# Nanobody substitutions against a HicA-like toxin

Target, HicA-like toxin: MPKRTEVIKKIEKAAKAHHMSFTIKRRGSNHDIYTLDGLMVPVGRHVEFTQRYAETVYKECETKLGKGWWR

Starting nanobody, numbered sequentially along the chain: EVQLVESGGGLVQPGGSLRLSCAASGYTGSYLFMGWYRQAPGKGREFVAAIFDDGVTEYADSVKGRFTISRDNSKNTVYLQMNSLRAEDTAVYYCAANPLIPEPKTYWGQGTQVTVSS

Predicted starting complex, target first:
Amino acid sequence: MPKRTEVIKKIEKAAKAHHMSFTIKRRGSNHDIYTLDGLMVPVGRHVEFTQRYAETVYKECETKLGKGWWR
Amino acid sequence: EVQLVESGGGLVQPGGSLRLSCAASGYTGSYLFMGWYRQAPGKGREFVAAIFDDGVTEYADSVKGRFTISRDNSKNTVYLQMNSLRAEDTAVYYCAANPLIPEPKTYWGQGTQVTVSS
């Protein structure tokens, strides 16, 4: 199962390849909100990072990184 | 499943005003955020404004001072008051909402057209 840090790094690497930033925008009590070239991407802090959860986060990035980018 | 229905778009002259509404259904809990994005022809979808579960609002620099986001008492409807409209505000405006629980998924409306032209 992917770790939270691995999910974030994968998105960061793909964003860099597309000349976009992926940076934390807002920290909340149970989640962080990252921005990916203006797109808000919530990432949980106190949830188990199952493969399904990781894929949901990756799919949130598809409008900026491309359909299927994470496969 | 969350469904979002936008309304309030239209044709308006520069300097005019419009108010967009977005009604959410299919979820009874709180949303992490509700907000608005827009997409002009040939451009990517860009952030406009959001209201978070704690009531904090955020705006893109290009709309600060002209647009105001608000939410009704039910927290299922969000509004975008757009004042001092400019030609560059012409776009399809999409409502977005993210309930986060159970999963971090953003739901999108089908969009409403805003056209600012003389």
């Amino acid at each position: 199962m992917p770790k939270r840090t691995e999910v974030i790094k994968k998105i960061e690497k793909a964003a860099k390849a597309h000349h976009m930033s992926f940076t934390i925008k807002r920290r909340g009590s149970n989640h962080d909100i990252y921005t990916l070239d203006g797109l808000m991407v919530p990432v949980g802090r106190h949830v188990e990072f199952t493969q399904r959860y990781a894929e949901t986060v990756y799919k949130e990035c598809e409008t900026k990184l491309g359909k299927g980018w994470w496969r | 499943e969350v469904q979002l229905v936008e309304s309030g778009g239209g044709l308006v002259q520069p300097g005019g005003s419009l108010r967009l509404s977005c009604a959410a259904s299919g979820y009874t809990g709180s949303y992490l955020f509700m907000g608005w994005y827009r997409q002009a022809p040939g451009k990517g979808r860009e952030f406009v404004a959001a209201i978070f579960d704690d009531g904090v609002t955020e705006y893109a620099d290009s709309v600060k001072g002209r647009f105001t986001i608000s939410r009704d008492n039910s927290k299922n409807t969000v509004y975008l008051q757009m004042n001092s409209l400019r030609a560059e505000d012409t776009a399809v405006y999409y409502c977005a909402a993210n309930p986060l629980i159970p999963e971090p998924k953003t739901y999108w409306g089908q969009g409403t057209q805003v056209t600012v032209s003389s």

All structures and binding outcomes here are computed predictions, with nothing measured.

## Candidate 1: Glu58Leu

Binder Glu58, in CDR2, forms a salt bridge with target Lys25. With leucine there, computed binding stays about level, and the starting nanobody remains the working design. Leu58 packs against Lys25, perhaps making up for the lost charge pair, while binder Leu32, Phe33 and Leu100 lose some packing.

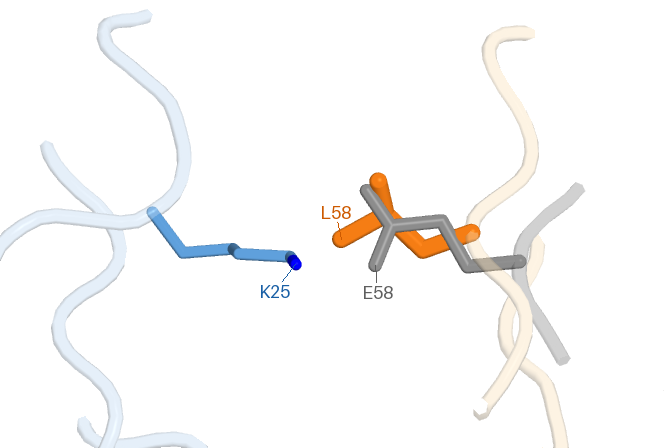
Glu58Leu beside target Lys25, with the old side chain gray, the new one orange and target residues blue. The close-ups each come from a single predicted structure, whose polar contacts are dashed; a bond that most other predictions lack is treated as absent in the text.

## Candidate 2: Asn98His and Pro99Leu

In the binder's CDR3, Asn98 only grazes target Pro42 and Glu60, and Pro99 has no lasting contact. Computed binding goes up, and this candidate becomes the working design. His98 packs against Pro42, Leu99 makes no stable contact, and binder Pro104 leaves target Thr56. The histidine ring may fill space better, or removing proline may relax the loop; the effects cannot be separated.

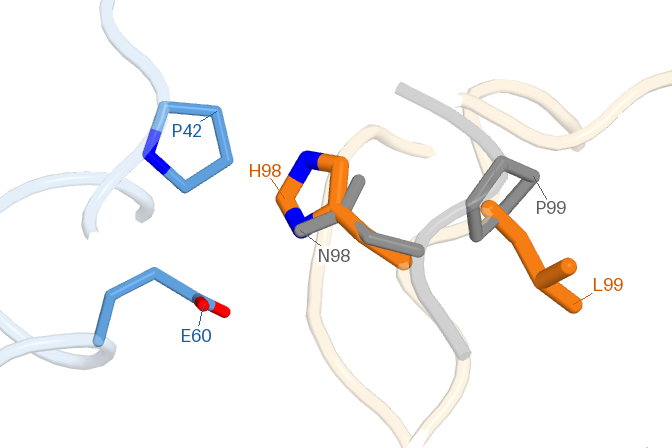
Asn98His and Pro99Leu with target Pro42 and Glu60.

## Candidate 3: Leu100Asn and Glu103Gln

Binder Leu100 rests against target His31, and Glu103, also in CDR3, now pairs with target Arg52. The substitutions send computed binding down and are not kept. The model cannot place this nanobody reliably. Losing a hydrophobic contact, a charge pair or both could be responsible.

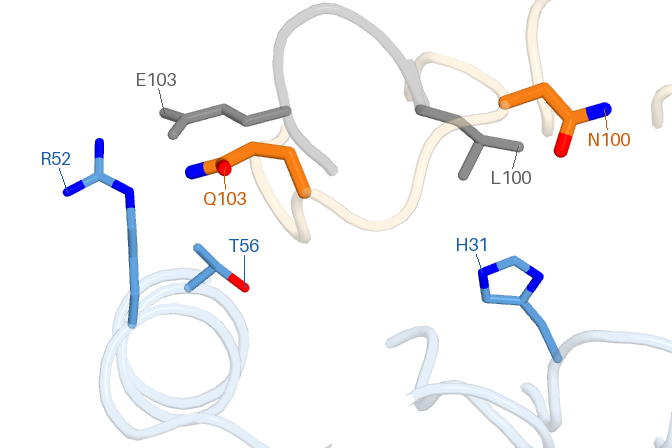
Leu100Asn and Glu103Gln laid onto the earlier pose, with target His31, Arg52 and Thr56.

## Candidate 4: Glu58Leu

The substitution returns, now alongside His98 and Leu99, where binder Glu58 both packs and forms a salt bridge with target Lys25. Computed binding goes up, and Leu58 joins the working design.

Leucine lies against target Lys25 and Arg26, whose long hydrocarbon stems plausibly suit a nonpolar neighbor. Binder His98 gains packing on target Glu60, while the Glu103 salt bridge and some Leu32 and Phe33 packing disappear. Set beside candidate 1, this suggests the benefit depends on the rest of the binder.

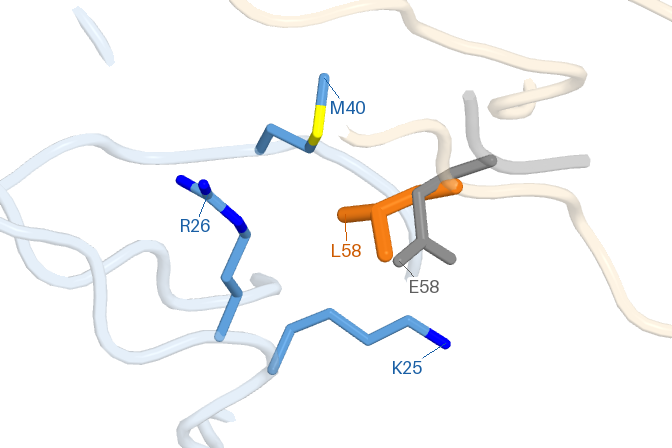
Glu58Leu with target Lys25, Arg26 and Met40.

## Candidate 5: Phe52Asp and Tyr59Pro

Binder Phe52, in CDR2, packs against target Arg26 and Ile33, while Tyr59 just brushes target Lys25. Computed binding goes down sharply, so the working design stands.

Asp52 forms a salt bridge with Arg26 but leaves Ile33, and Pro59 makes no persistent contact. The nanobody shifts, gaining hydrogen bonds to target Ser29 but losing backbone ones to target Glu60 and Lys64. A charge pair may be a poor replacement for the ring, though proline could also distort the backbone.

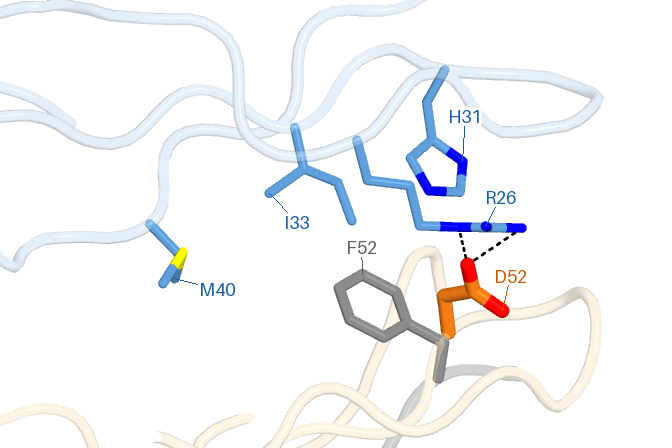
Phe52Asp with target Arg26, His31, Ile33 and Met40.

## Candidate 6: Leu100Phe

Binder Leu100 packs against target His31. Phenylalanine takes computed binding far down and is discarded. No dependable pose emerges, leaving no contacts to explain the result. Since both residues are hydrophobic, size or shape may matter here.

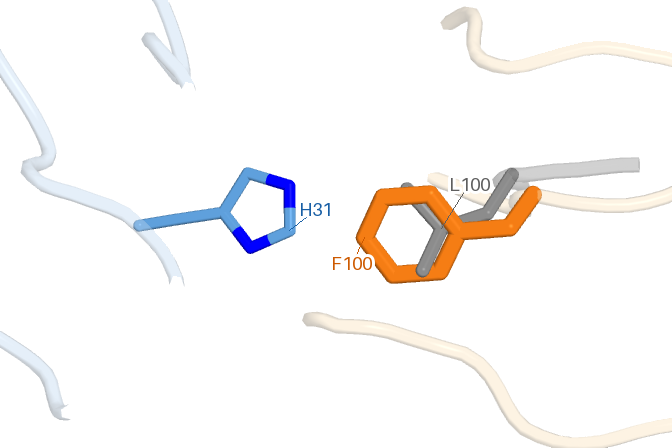
Leu100Phe beside target His31.

## Candidate 7: Phe33Thr and Leu58Gln

Binder Phe33, in CDR1, sits against target Met40, and Leu58 against target Lys25 and Arg26. Computed binding goes down steeply, and neither substitution is retained. The complex has no trustworthy arrangement. Threonine may be too small to cover Met40, but glutamine's share of the loss is unknown.

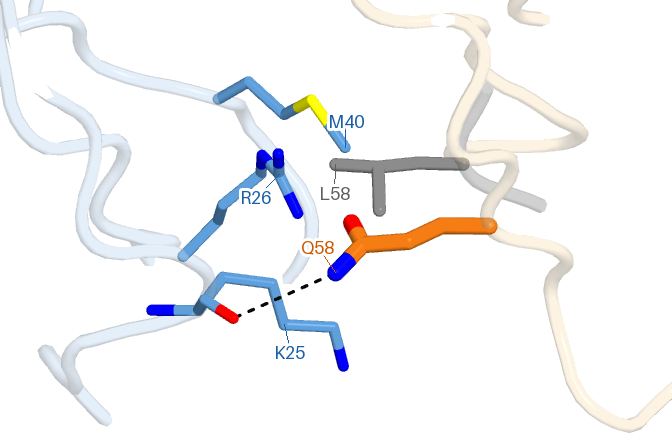
Leu58Gln with target Lys25, Arg26 and Met40.

## Candidate 8: Leu58Tyr

Binder Leu58 lies along target Lys25 and Arg26. Tyrosine leaves computed binding essentially unchanged, so leucine stays. Tyr58 packs against the same residues, suggesting that their stems accept either an aliphatic or an aromatic partner. Binder Phe33 regains target Pro42, while binder Val56 loses Arg26.

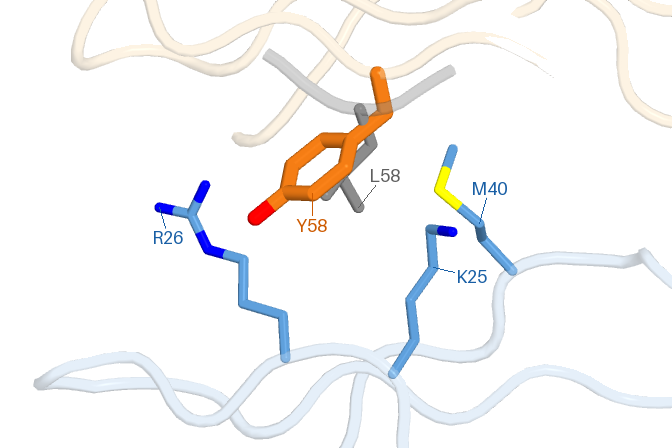
Leu58Tyr with target Lys25, Arg26 and Met40.

## Candidate 9: Ser30Gly and Phe33Tyr

In CDR1, binder Ser30 has no consistent target contact, and Phe33 packs against target Met40. Up goes computed binding, and both substitutions enter the working design.

Tyr33 keeps a ring against Met40, Gly30 has no lasting contact, and binder Glu103 recovers its salt bridge with target Arg52. The local contacts do not explain the gain. A small adjustment of the loops is possible, but neither substitution can be credited alone.

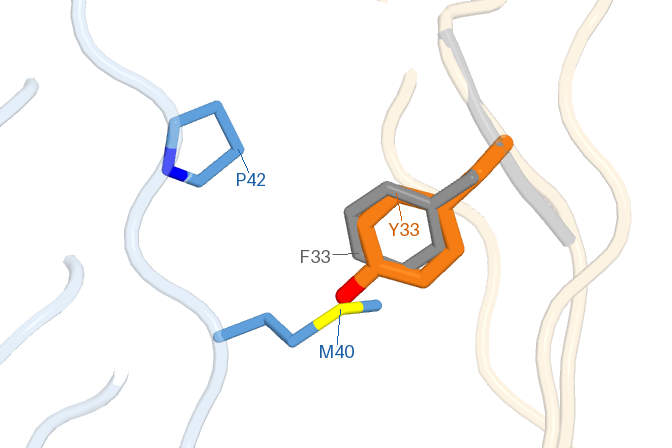
Phe33Tyr with target Met40 and Pro42.

## Candidate 10: Thr106Asn

Binder Thr106, in CDR3, hydrogen-bonds to target Glu60 through both backbone and side chain. With asparagine, computed binding goes down by a wide margin, and threonine is kept.

Asn106 loses those bonds and only skims target Leu39. Binder His98 also leaves Glu60, and binder Trp108 leaves Leu39. Threonine's short, branched side chain probably positions its hydroxyl and backbone in a way that another polar residue does not reproduce.

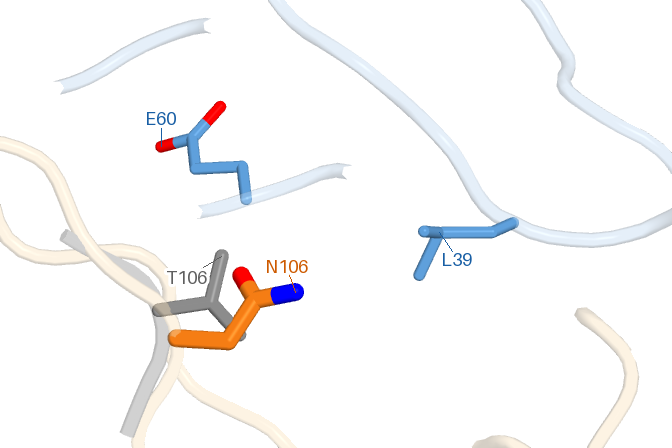
Thr106Asn with target Leu39 and Glu60.

## Candidate 11: Leu32Tyr and Phe52Asn

Binder Leu32, in CDR1, touches target His31 and Pro42, while Phe52 now covers target Arg26, Ile33 and Met40. Computed binding goes down heavily, and the pair is set aside. The nanobody's placement becomes uncertain. Asparagine gives up a broad nonpolar surface and tyrosine may crowd its neighbors, so either could contribute.

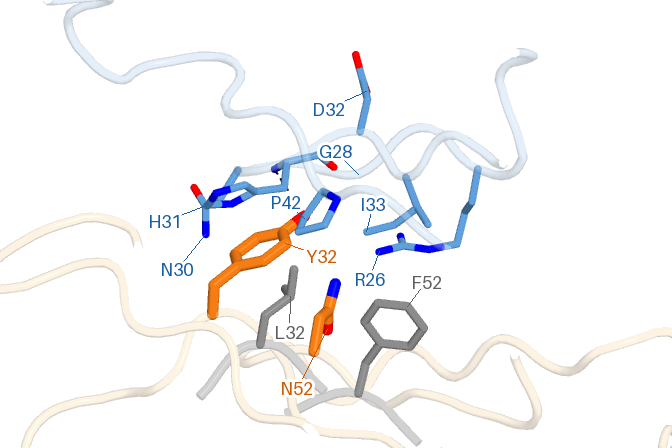
Leu32Tyr and Phe52Asn with target Arg26, His31, Ile33, Pro42 and nearby residues.

## Candidate 12: Leu100Asn

Binder Leu100, packed against target His31, now becomes asparagine with no accompanying substitution. The result is a large step down in computed binding, and the working design keeps leucine.

Asn100 scarcely reaches His31. Binder Ile101 and Pro102 find new contacts with target His31, Val47 and Tyr53, but contacts with target Gly38, Arg52 and Glu60 are lost. Together with candidate 6, this suggests that leucine's particular fit helps seat CDR3.

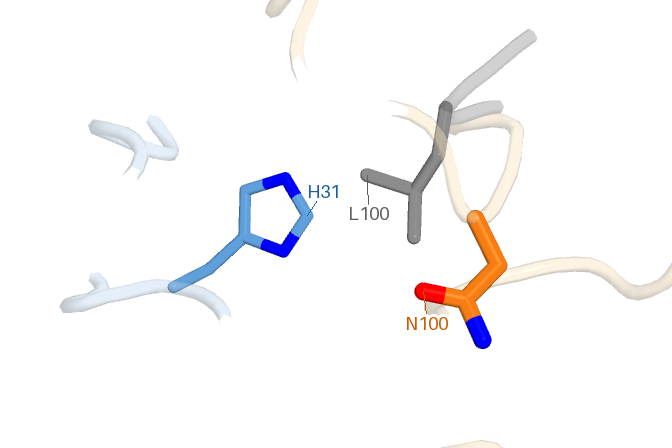
Leu100Asn beside target His31, with the old binder laid onto the new pose.

## Candidate 13: Tyr33Arg and Leu100Phe

Binder Tyr33 packs against target Met40, and Leu100 against target His31. Replacing both drives computed binding far down, and the working design is unchanged. No convincing pose is found. Leu100Phe alone was very costly earlier, so this says little about arginine, although a charged group seems ill suited to methionine.

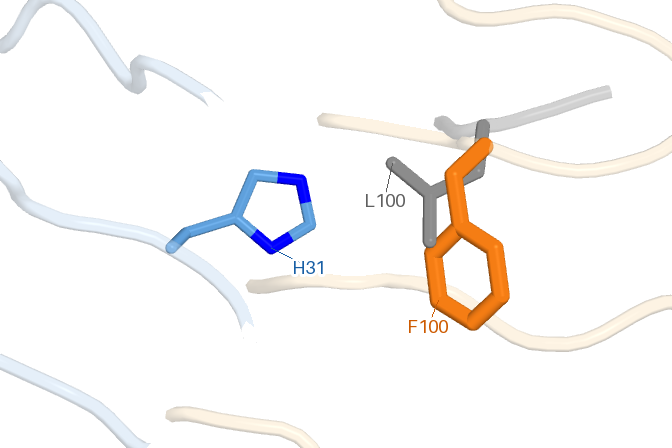
Leu100Phe laid onto the earlier pose, beside target His31.

## Candidate 14: Asp54Tyr and Thr106Lys

Binder Asp54, in CDR2, forms a salt bridge with target Arg26, and Thr106 hydrogen-bonds to target Glu60. Computed binding goes down a long way, and neither substitution carries forward. The prediction settles on no reliable complex. Lysine could in principle pair with Glu60, but losing threonine's geometry, the Asp54 salt bridge or both may outweigh that.

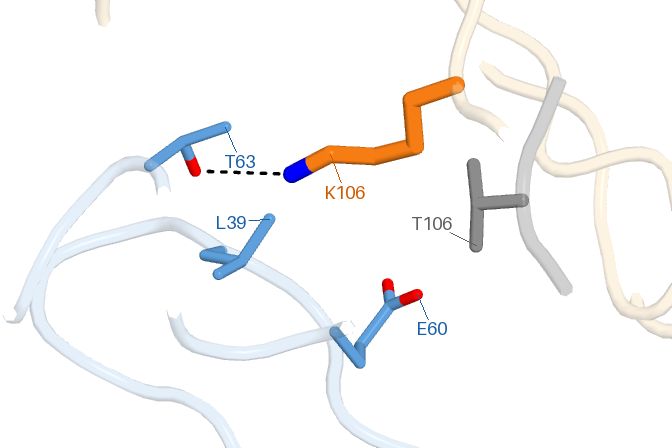
Thr106Lys with target Leu39, Glu60 and Thr63.

## Candidate 15: His98Trp and Thr106Arg

Binder His98 packs against target Pro42 and Glu60, the residue that also accepts hydrogen bonds from binder Thr106. This pair brings computed binding sharply down and is dropped. The pose is too uncertain to interpret. Larger side chains may overcrowd the space around Glu60, though losing Thr106 could be enough by itself.

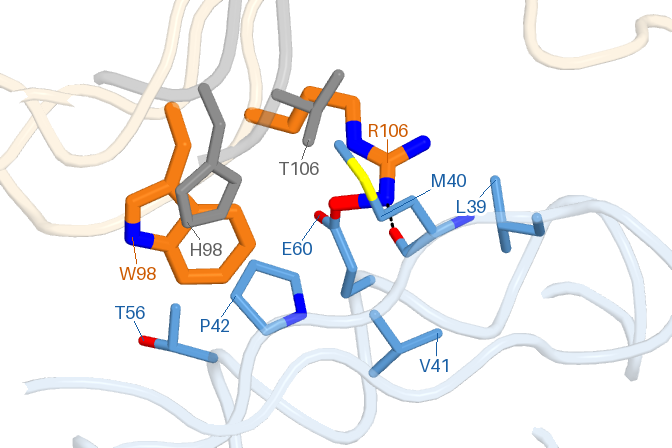
His98Trp and Thr106Arg with target Leu39, Met40, Val41, Pro42, Thr56 and Glu60.

## Candidate 16: Phe52Ile

Binder Phe52 spans target Arg26, Ile33 and Met40. With isoleucine, computed binding goes down, so phenylalanine remains.

Ile52 reaches only Arg26. Binder Ala50 picks up Met40 and the binder Tyr59 backbone hydrogen-bonds to target Lys25, apparently without compensating. In keeping with the aspartate and asparagine candidates, this position seems to need the ring's breadth as well as its hydrophobicity.

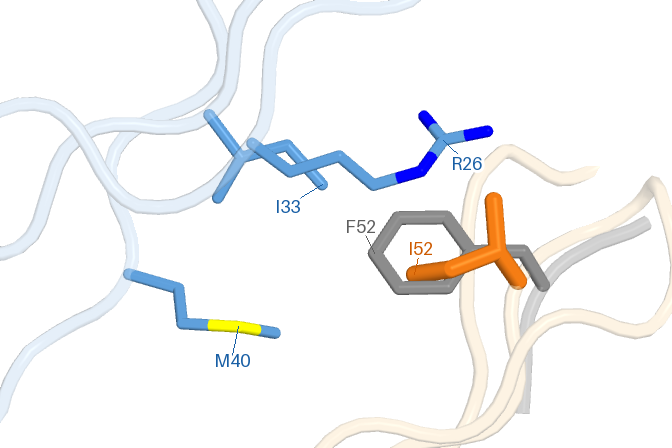
Phe52Ile with target Arg26, Ile33 and Met40.

## The resulting design

The best design is candidate 9, carrying Ser30Gly, Phe33Tyr, Glu58Leu, Asn98His and Pro99Leu. Its computed binding is far above that of the starting nanobody, and its modelled interface is moderately confident.

Final sequence: EVQLVESGGGLVQPGGSLRLSCAASGYTGGYLYMGWYRQAPGKGREFVAAIFDDGVTLYADSVKGRFTISRDNSKNTVYLQMNSLRAEDTAVYYCAAHLLIPEPKTYWGQGTQVTVSS

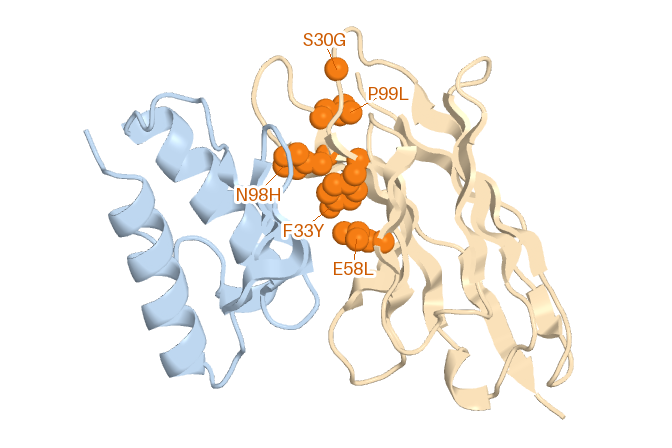
The final complex, with the target pale blue, the binder pale orange and substituted side chains as orange spheres.

## What this target wants from a binder

The predictions favor aromatic cover for the target's strands: binder Phe52 across Arg26, Ile33 and Met40, and a ring at binder position 33 against Met40. Binder framework residues Tyr37, Phe47 and Trp108 extend this packing over target Leu39 and Met40, though they were never varied. Near target Lys25 and Arg26, leucine or tyrosine at binder position 58 serves about equally, and a salt bridge there is dispensable.

In CDR3, the predictions favor Leu100 against target His31 and Thr106 hydrogen-bonded to target Glu60, with His98 packed against target Pro42 and Glu60. The binder's Asp54 and Glu103 pair with target Arg26 and Arg52, respectively, but their individual value is untested.

The substitutions to avoid, on these predictions, are those that shrink the ring at binder position 52, make Leu100 polar or aromatic, or replace Thr106 with a longer polar or charged residue. Close fit appears to count for more than added bulk or a nearby opposite charge.